# A minibinder against a Streptomyces I36 peptidase inhibitor

A tryptophan on a loop is the most distinctive residue of this site on the target, a Streptomyces protein of peptidase inhibitor family I36. A tyrosine and two phenylalanines add to the aromatic surface, which a 92-residue minibinder meets with two helices and its C-terminal tail. All structures and binding outcomes here are computed, not measured.

Target sequence: MIRIVRRGGAAVVGAVAAVALASSASPASATSGPTFVENWDARCLTSGNVCVHDSAYFNGRTALYEDVDTECVTVPFGVLAAINMTDGPVRFYATTDCTGRSYVEPAENFHSWLDAGPRYSFRM

Starting binder: MTPQEKAKKALNIIAVMDPRAPAAVLLVMMLLKISKDPEFLEKLEKVVDELLEIAEKYKGQPDKSEEVVDEMYEVLKKYGVVDADEVFDKVQ

Here is the predicted structure of the unmutated complex.
Amino acid sequence: MIRIVRRGGAAVVGAVAAVALASSASPASATSGPTFVENWDARCLTSGNVCVHDSAYFNGRTALYEDVDTECVTVPFGVLAAINMTDGPVRFYATTDCTGRSYVEPAENFHSWLDAGPRYSFRM
Amino acid sequence: MTPQEKAKKALNIIAVMDPRAPAAVLLVMMLLKISKDPEFLEKLEKVVDELLEIAEKYKGQPDKSEEVVDEMYEVLKKYGVVDADEVFDKVQ
């Protein structure tokens, strides 16, 4: 079984790696993002996605994450509101690494942390 | 305009008010997206129309946030499409 670290520094593996290695590609299993979008982007209500906002009012800096899975996502800003359109619970953490206490947001739901402080990471 | 476009317009008008107002509009947008019941969808469209009217009535008046929240609560209650208290529990 080949478990190739894709970016071991100068990897190298220029032409050859390109050939073999879509091999380690599991793109469908990895959360895609962040994509910074305008407020109220329709993709924030599309199945499989999570949108996070640095405002408790579901506006402000807005990042879209698509095909969200169980891998921890570190958000590059403090999240004060979030929309979970995945098919399962998503856990939001005050840490950057999905450790510690979490707020569990059910599928097809949303939350605002106006006074409860920002979140910095999430995962299914 | 589609109901989703009307809801986005309402959100843009009220975006700086008490977060319970945008939460109410967002819940209705989510229900419009996920519901397959045509009778319920028809109610949701009327809700969106009334929420947008409230937003436009108070446009440019951020000091009226309590009035917006109260009026939007009454619309949700009038149509019975969601429990309005559950909307307000989404803001901490």

Each variant makes replacements in the baseline, the best binder so far, and is compared with it.

## The aromatic surface

The first variant combines N12Y, A15Y and A23F. Binder Asn12 hydrogen-bonds to target Trp40, Ala15 grazes target Trp40, Tyr57 and Asn59, and Ala23 rests on target Phe110. With these replacements, predicted binding weakens sharply. No reliable pose emerges; three new rings may be more than the interface can hold.

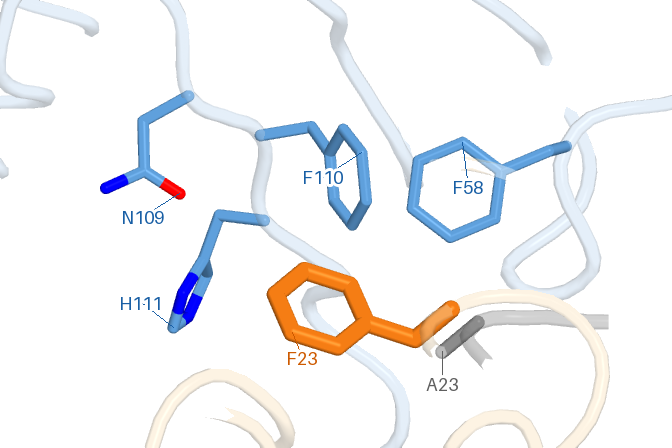
A23F beside target Phe58 and Phe110, with the old side chain gray, the new one orange and target residues blue. In every panel, a dashed line is a polar contact in that particular model; the discussion ignores those that don't recur across predictions.

Next come A15Q, P22V and K90F. Binder Ala15 and Pro22 only skim the target, while Lys90 lies against target Phe110 and hydrogen-bonds to Asn109. This variant's modelled grip is far tighter than before, and it becomes the baseline. Gln15 meets target Trp40 and hydrogen-bonds to Asn59, Val22 nestles against target Trp40 and Phe58, and Phe90 lies on target Phe110, keeping the backbone pairing with Ser112. Binder Lys8 also gains a hydrogen bond to the Trp40 backbone. Fuller coverage of the aromatic rings probably helps, though no single replacement can take the credit.

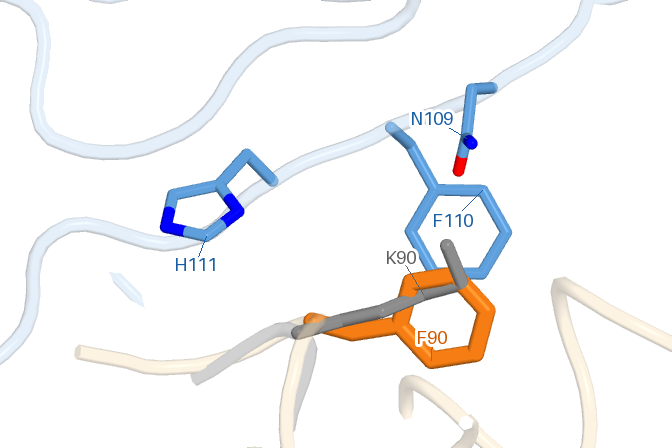
K90F beside target Asn109, Phe110 and His111.

Q15L, P19L and L27W alter that new glutamine, a proline on target Tyr57 and Leu114, and a leucine on target Phe110. In the baseline, the set seems unfavorable to predicted binding. Leu19 adds contact with target Phe58 and Trp27 stays on Phe110, but Leu15 cannot hydrogen-bond to target Asn59, and binder Val22 leaves Phe58. Such losses may outweigh the added nonpolar contact.

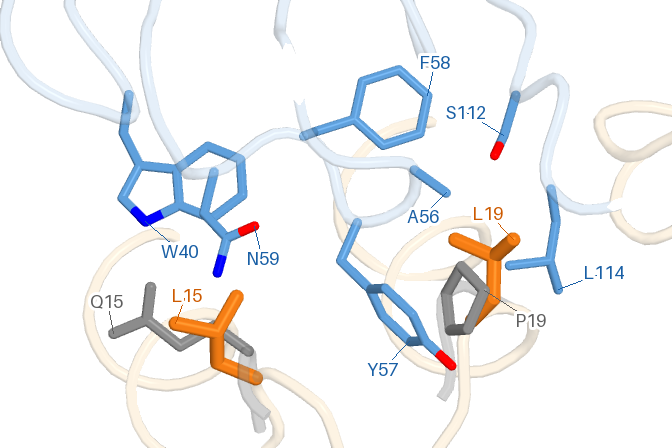
P19L and Q15L among target Trp40, Tyr57, Phe58, Asn59 and Leu114.

## The rim of the interface

D18I replaces an aspartate in the binder's interhelical loop that only brushes target Tyr57. The model says it greatly weakens the interface. The binder has no dependable placement, and so faint a contact does not explain why. Aspartate often caps the start of a helix, a role isoleucine could not fill.

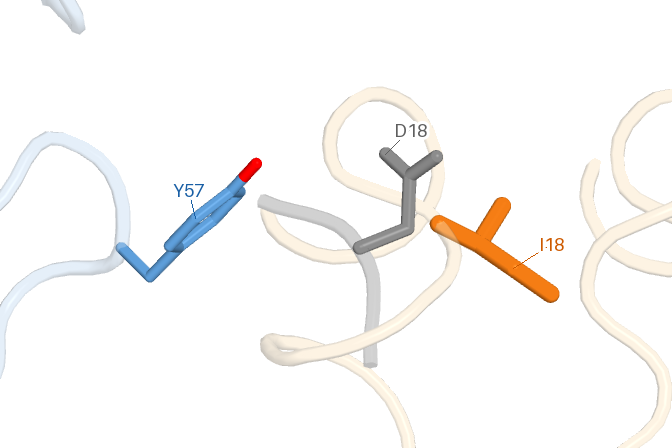
D18I beside target Tyr57.

I34F enlarges a residue on the binder's second helix that scarcely reaches target Met85 and Glu108. This binder is predicted to hold the target much more loosely. Its pose is uncertain, perhaps because a rigid ring fits poorly at this edge.

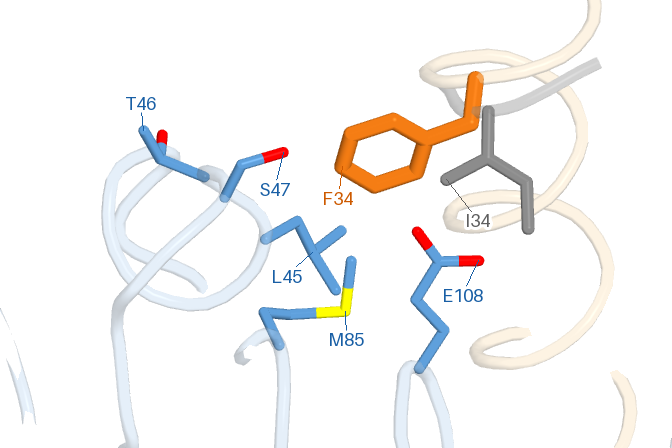
I34F near target Leu45, Met85 and Glu108.

V16E puts a charge where binder Val16 lightly touches target Tyr57. With V16E, computed binding improves, and the replacement joins the baseline. Glu16 merely grazes target Tyr57 and Asn59, so contacts do not explain the gain. Glutamate may simply suit a peripheral helical position better than a branched, nonpolar valine.

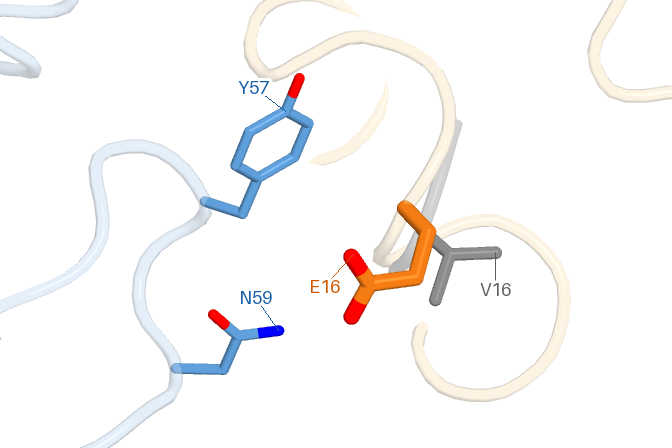
V16E beside target Tyr57 and Asn59.

## The faces of the two helices

E16T, L26F and D89T change that glutamate, a leucine against target Phe58 and Phe110, and a tail aspartate with a backbone hydrogen bond to target His111. The variant's predicted grip is far looser than before. No trustworthy pose results. Crowding at binder position 26 is plausible, but its effect is not isolated.

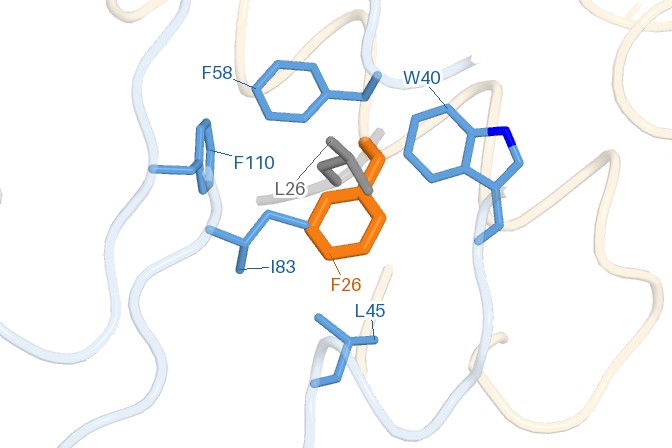
L26F among target Trp40, Phe58, Ile83 and Phe110.

L11W replaces a binder leucine that leans on target Trp40. Placed in the baseline, it appears strongly unfavorable to modelled binding. Trp11 reaches target Asn39, Trp40 and Phe58, but binder Lys8 and Asn12 lose their hydrogen bonds to Trp40, and Gln15 loses its packing there. The large ring seems to win its contacts at its neighbors' expense.

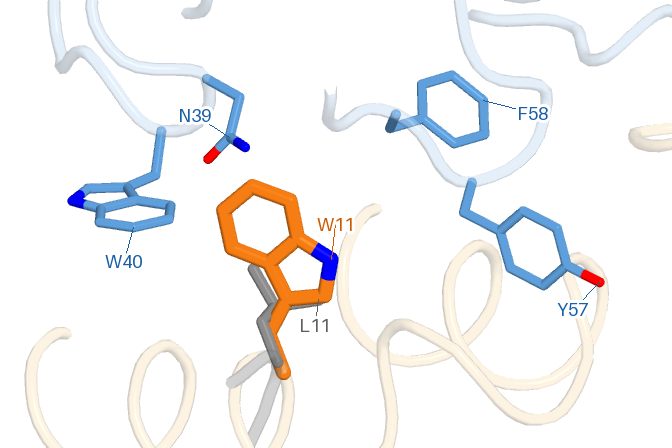
L11W beside target Asn39, Trp40 and Phe58.

L27M exchanges a binder leucine on target Phe110 for a side chain of similar size. By the model's account, it weakens the interface. Met27 still touches Phe110, so the contacts offer no explanation, although a flexible methionine may cost more to hold in place.

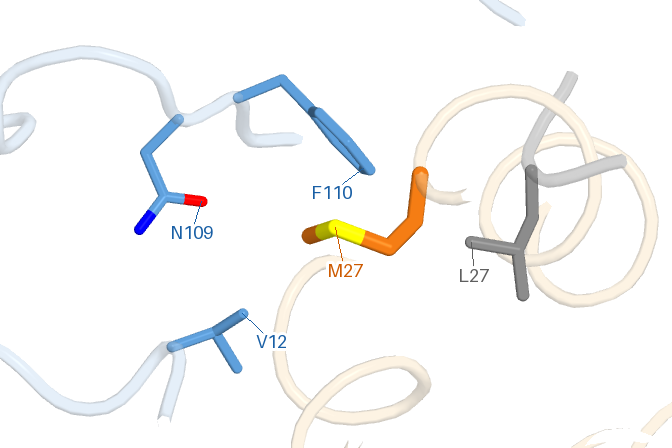
L27M beside target Asn109 and Phe110.

N12S, V22R and I34S arrive together. Binder Asn12 hydrogen-bonds to target Trp40, Val22 sits among target Trp40, Tyr57 and Phe58, and Ile34 lies at the rim. This variant is expected to bind much more loosely. It finds no convincing pose, and burying arginine's charge in the valine's place is one likely difficulty.

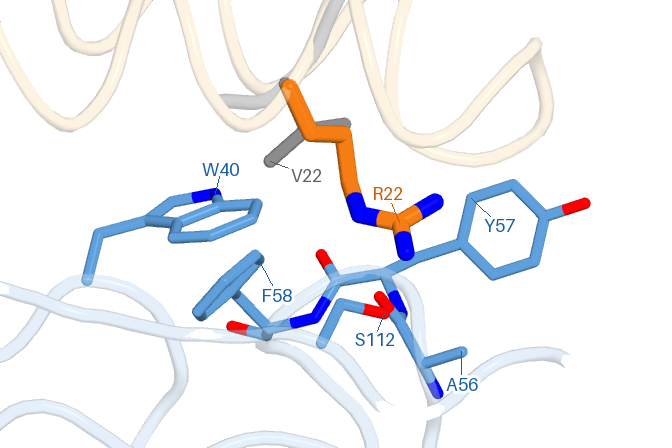
V22R, laid onto the baseline's pose, among target Trp40, Tyr57 and Phe58.

L11W, M17F and I34Y put rings in place of the leucine on target Trp40, a methionine just reaching target Tyr57, and the isoleucine near target Met85 and Glu108. With all three, predicted binding falls steeply. The complex cannot be placed with confidence, in keeping with the setbacks from L11W alone and from a ring at binder position 34.

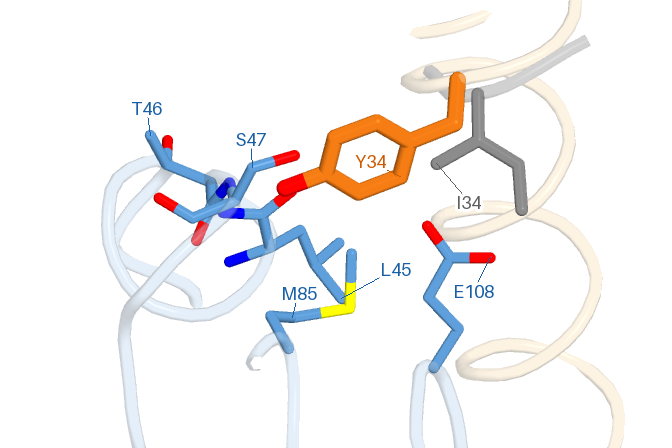
I34Y, laid onto the baseline's pose, near target Leu45, Met85 and Glu108.

A23W greatly enlarges the binder alanine resting on target Phe110. The variant's computed grip is looser than before. Trp23 touches target Phe58, Phe110 and Leu114 and hydrogen-bonds to Ser112. However, binder Val22 parts from target Trp40 and Phe58, and binder Lys33 loses its hydrogen bond to target Ala42. The indole probably acts as a wedge beneath the helix.

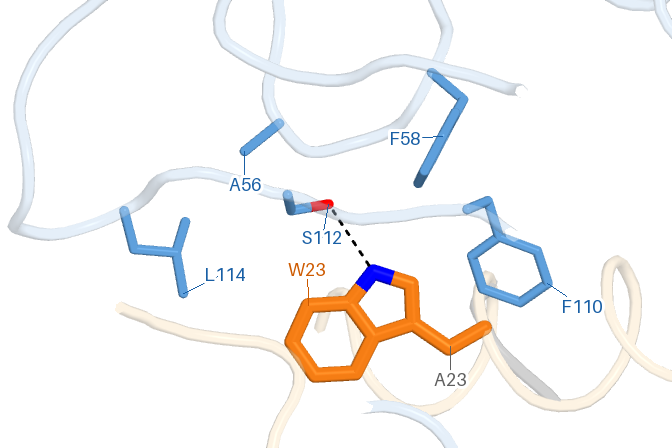
A23W, with the old binder laid onto the new pose, among target Phe58, Phe110, Ser112 and Leu114.

D18L, L26F and M30W replace the aspartate near target Tyr57, the leucine on target Phe58 and Phe110, and a methionine on target Met85 and Glu108. In the baseline, they appear highly unfavorable to predicted binding. No firm pose is available. Losing the loop aspartate, as in D18I, and overfilling the helix face could both contribute.

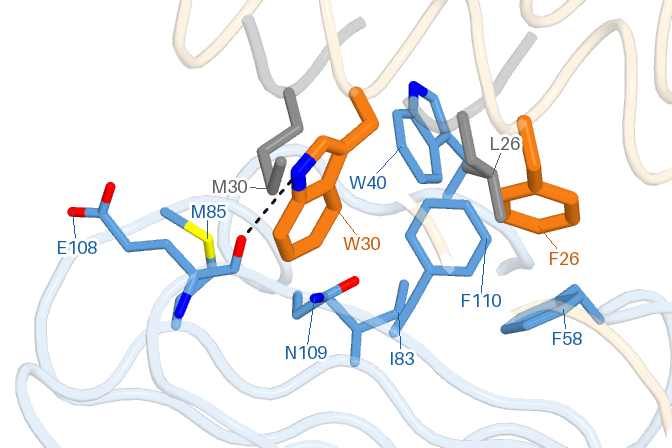
M30W and L26F among target Phe58, Met85, Glu108 and Phe110.

## Hydrogen bonds and the packing beside them

K33E reverses the charge of a binder lysine that lies along target Leu45 and hydrogen-bonds to Thr46 and the Ala42 backbone. The model says the interface stays about as strong, and the baseline keeps Lys33. Glu33 retains only the Leu45 contact, suggesting that those hydrogen bonds add little.

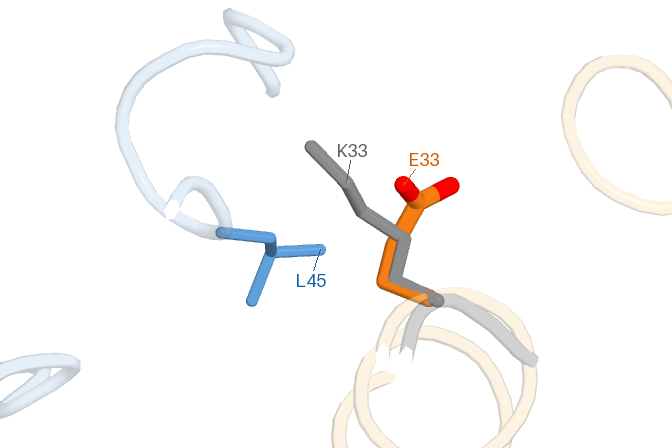
K33E, with the old binder laid onto the new pose, beside target Leu45.

Q15S, V22F and A23I shorten the glutamine on target Trp40 and Asn59, and enlarge both the valine among the target's rings and the alanine on target Phe110. This binder is predicted to attach far more loosely. Its placement is unresolved; extra bulk at adjacent positions may keep the second helix from seating.

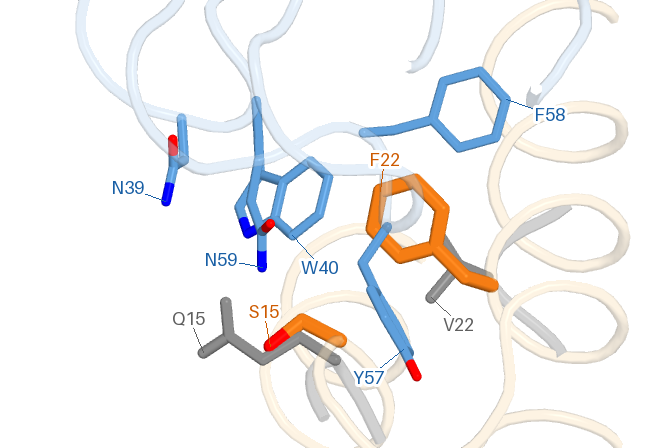
V22F and Q15S, laid onto the baseline's pose, near target Trp40, Tyr57, Phe58 and Asn59.

N12D turns the binder amide that hydrogen-bonds to target Trp40 into a carboxylate. With N12D, predicted binding holds roughly steady, and the baseline is unchanged. Asp12 keeps the bond, presumably because it offers an acceptor oxygen at the same reach.

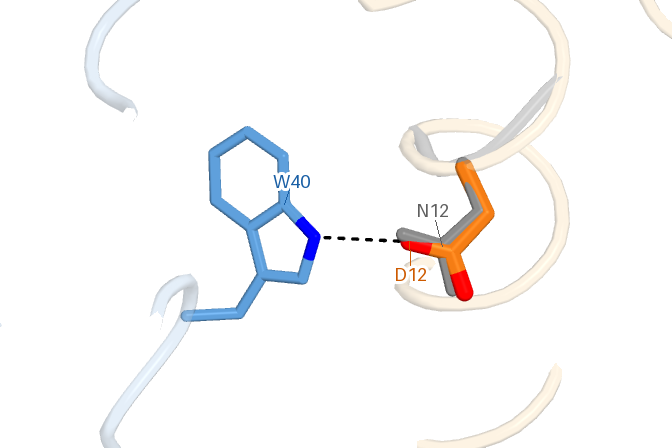
N12D, with the old binder laid onto the new pose, beside target Trp40.

K8F, A23W and L26W replace a lysine that flanks target Trp40 and bonds to its backbone, the alanine on target Phe110, and the leucine on target Phe58 and Phe110. The variant's modelled grip is much looser than before. No credible pose remains. A23W is already unfavorable alone, and the other rings may compound the crowding.

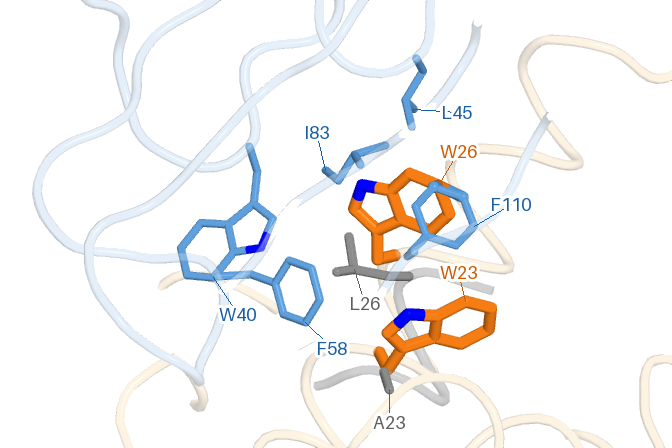
L26W and A23W among target Trp40, Leu45, Phe58 and Phe110.

## The whole interface

The best design carries A15Q, V16E, P22V and K90F. It is predicted to bind far better than the start, with a confidently modelled interface.

Final binder: MTPQEKAKKALNIIQEMDPRAVAAVLLVMMLLKISKDPEFLEKLEKVVDELLEIAEKYKGQPDKSEEVVDEMYEVLKKYGVVDADEVFDFVQ

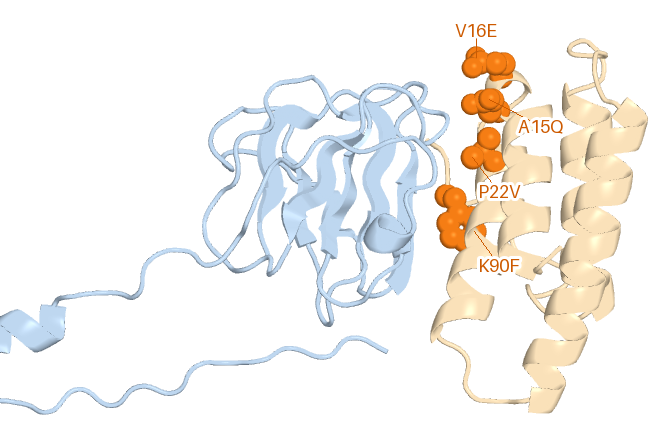
The final complex, with the target pale blue, the binder pale orange and side chains that differ from the start as orange spheres.

The predictions favor a binder that surrounds target Trp40 with moderately sized side chains: Leu11 and Val22 for packing, Lys8 for a bond to its backbone, an acceptor such as asparagine or aspartate at position 12, and Gln15 reaching on to target Asn59. Along the second helix, they favor compact or aliphatic residues, with Pro19, Ala23, Leu26 and Leu27 covering target Tyr57, Phe58 and Phe110, and Met29 and Met30 meeting target Leu45 and Met85. In the tail, Phe90 lies on target Phe110, and the binder backbone pairs with target Ser112, Asp115 and Ala116.

At the binder's rim, the predictions prefer Glu16 and Asp18 and accept either lysine or glutamate at position 33. They disfavor large rings at positions 11, 23 and 34, and every combination that puts one at 22 or 26 also fares poorly. On this aromatic surface, they reward side chains that fit without displacing their neighbors' contacts.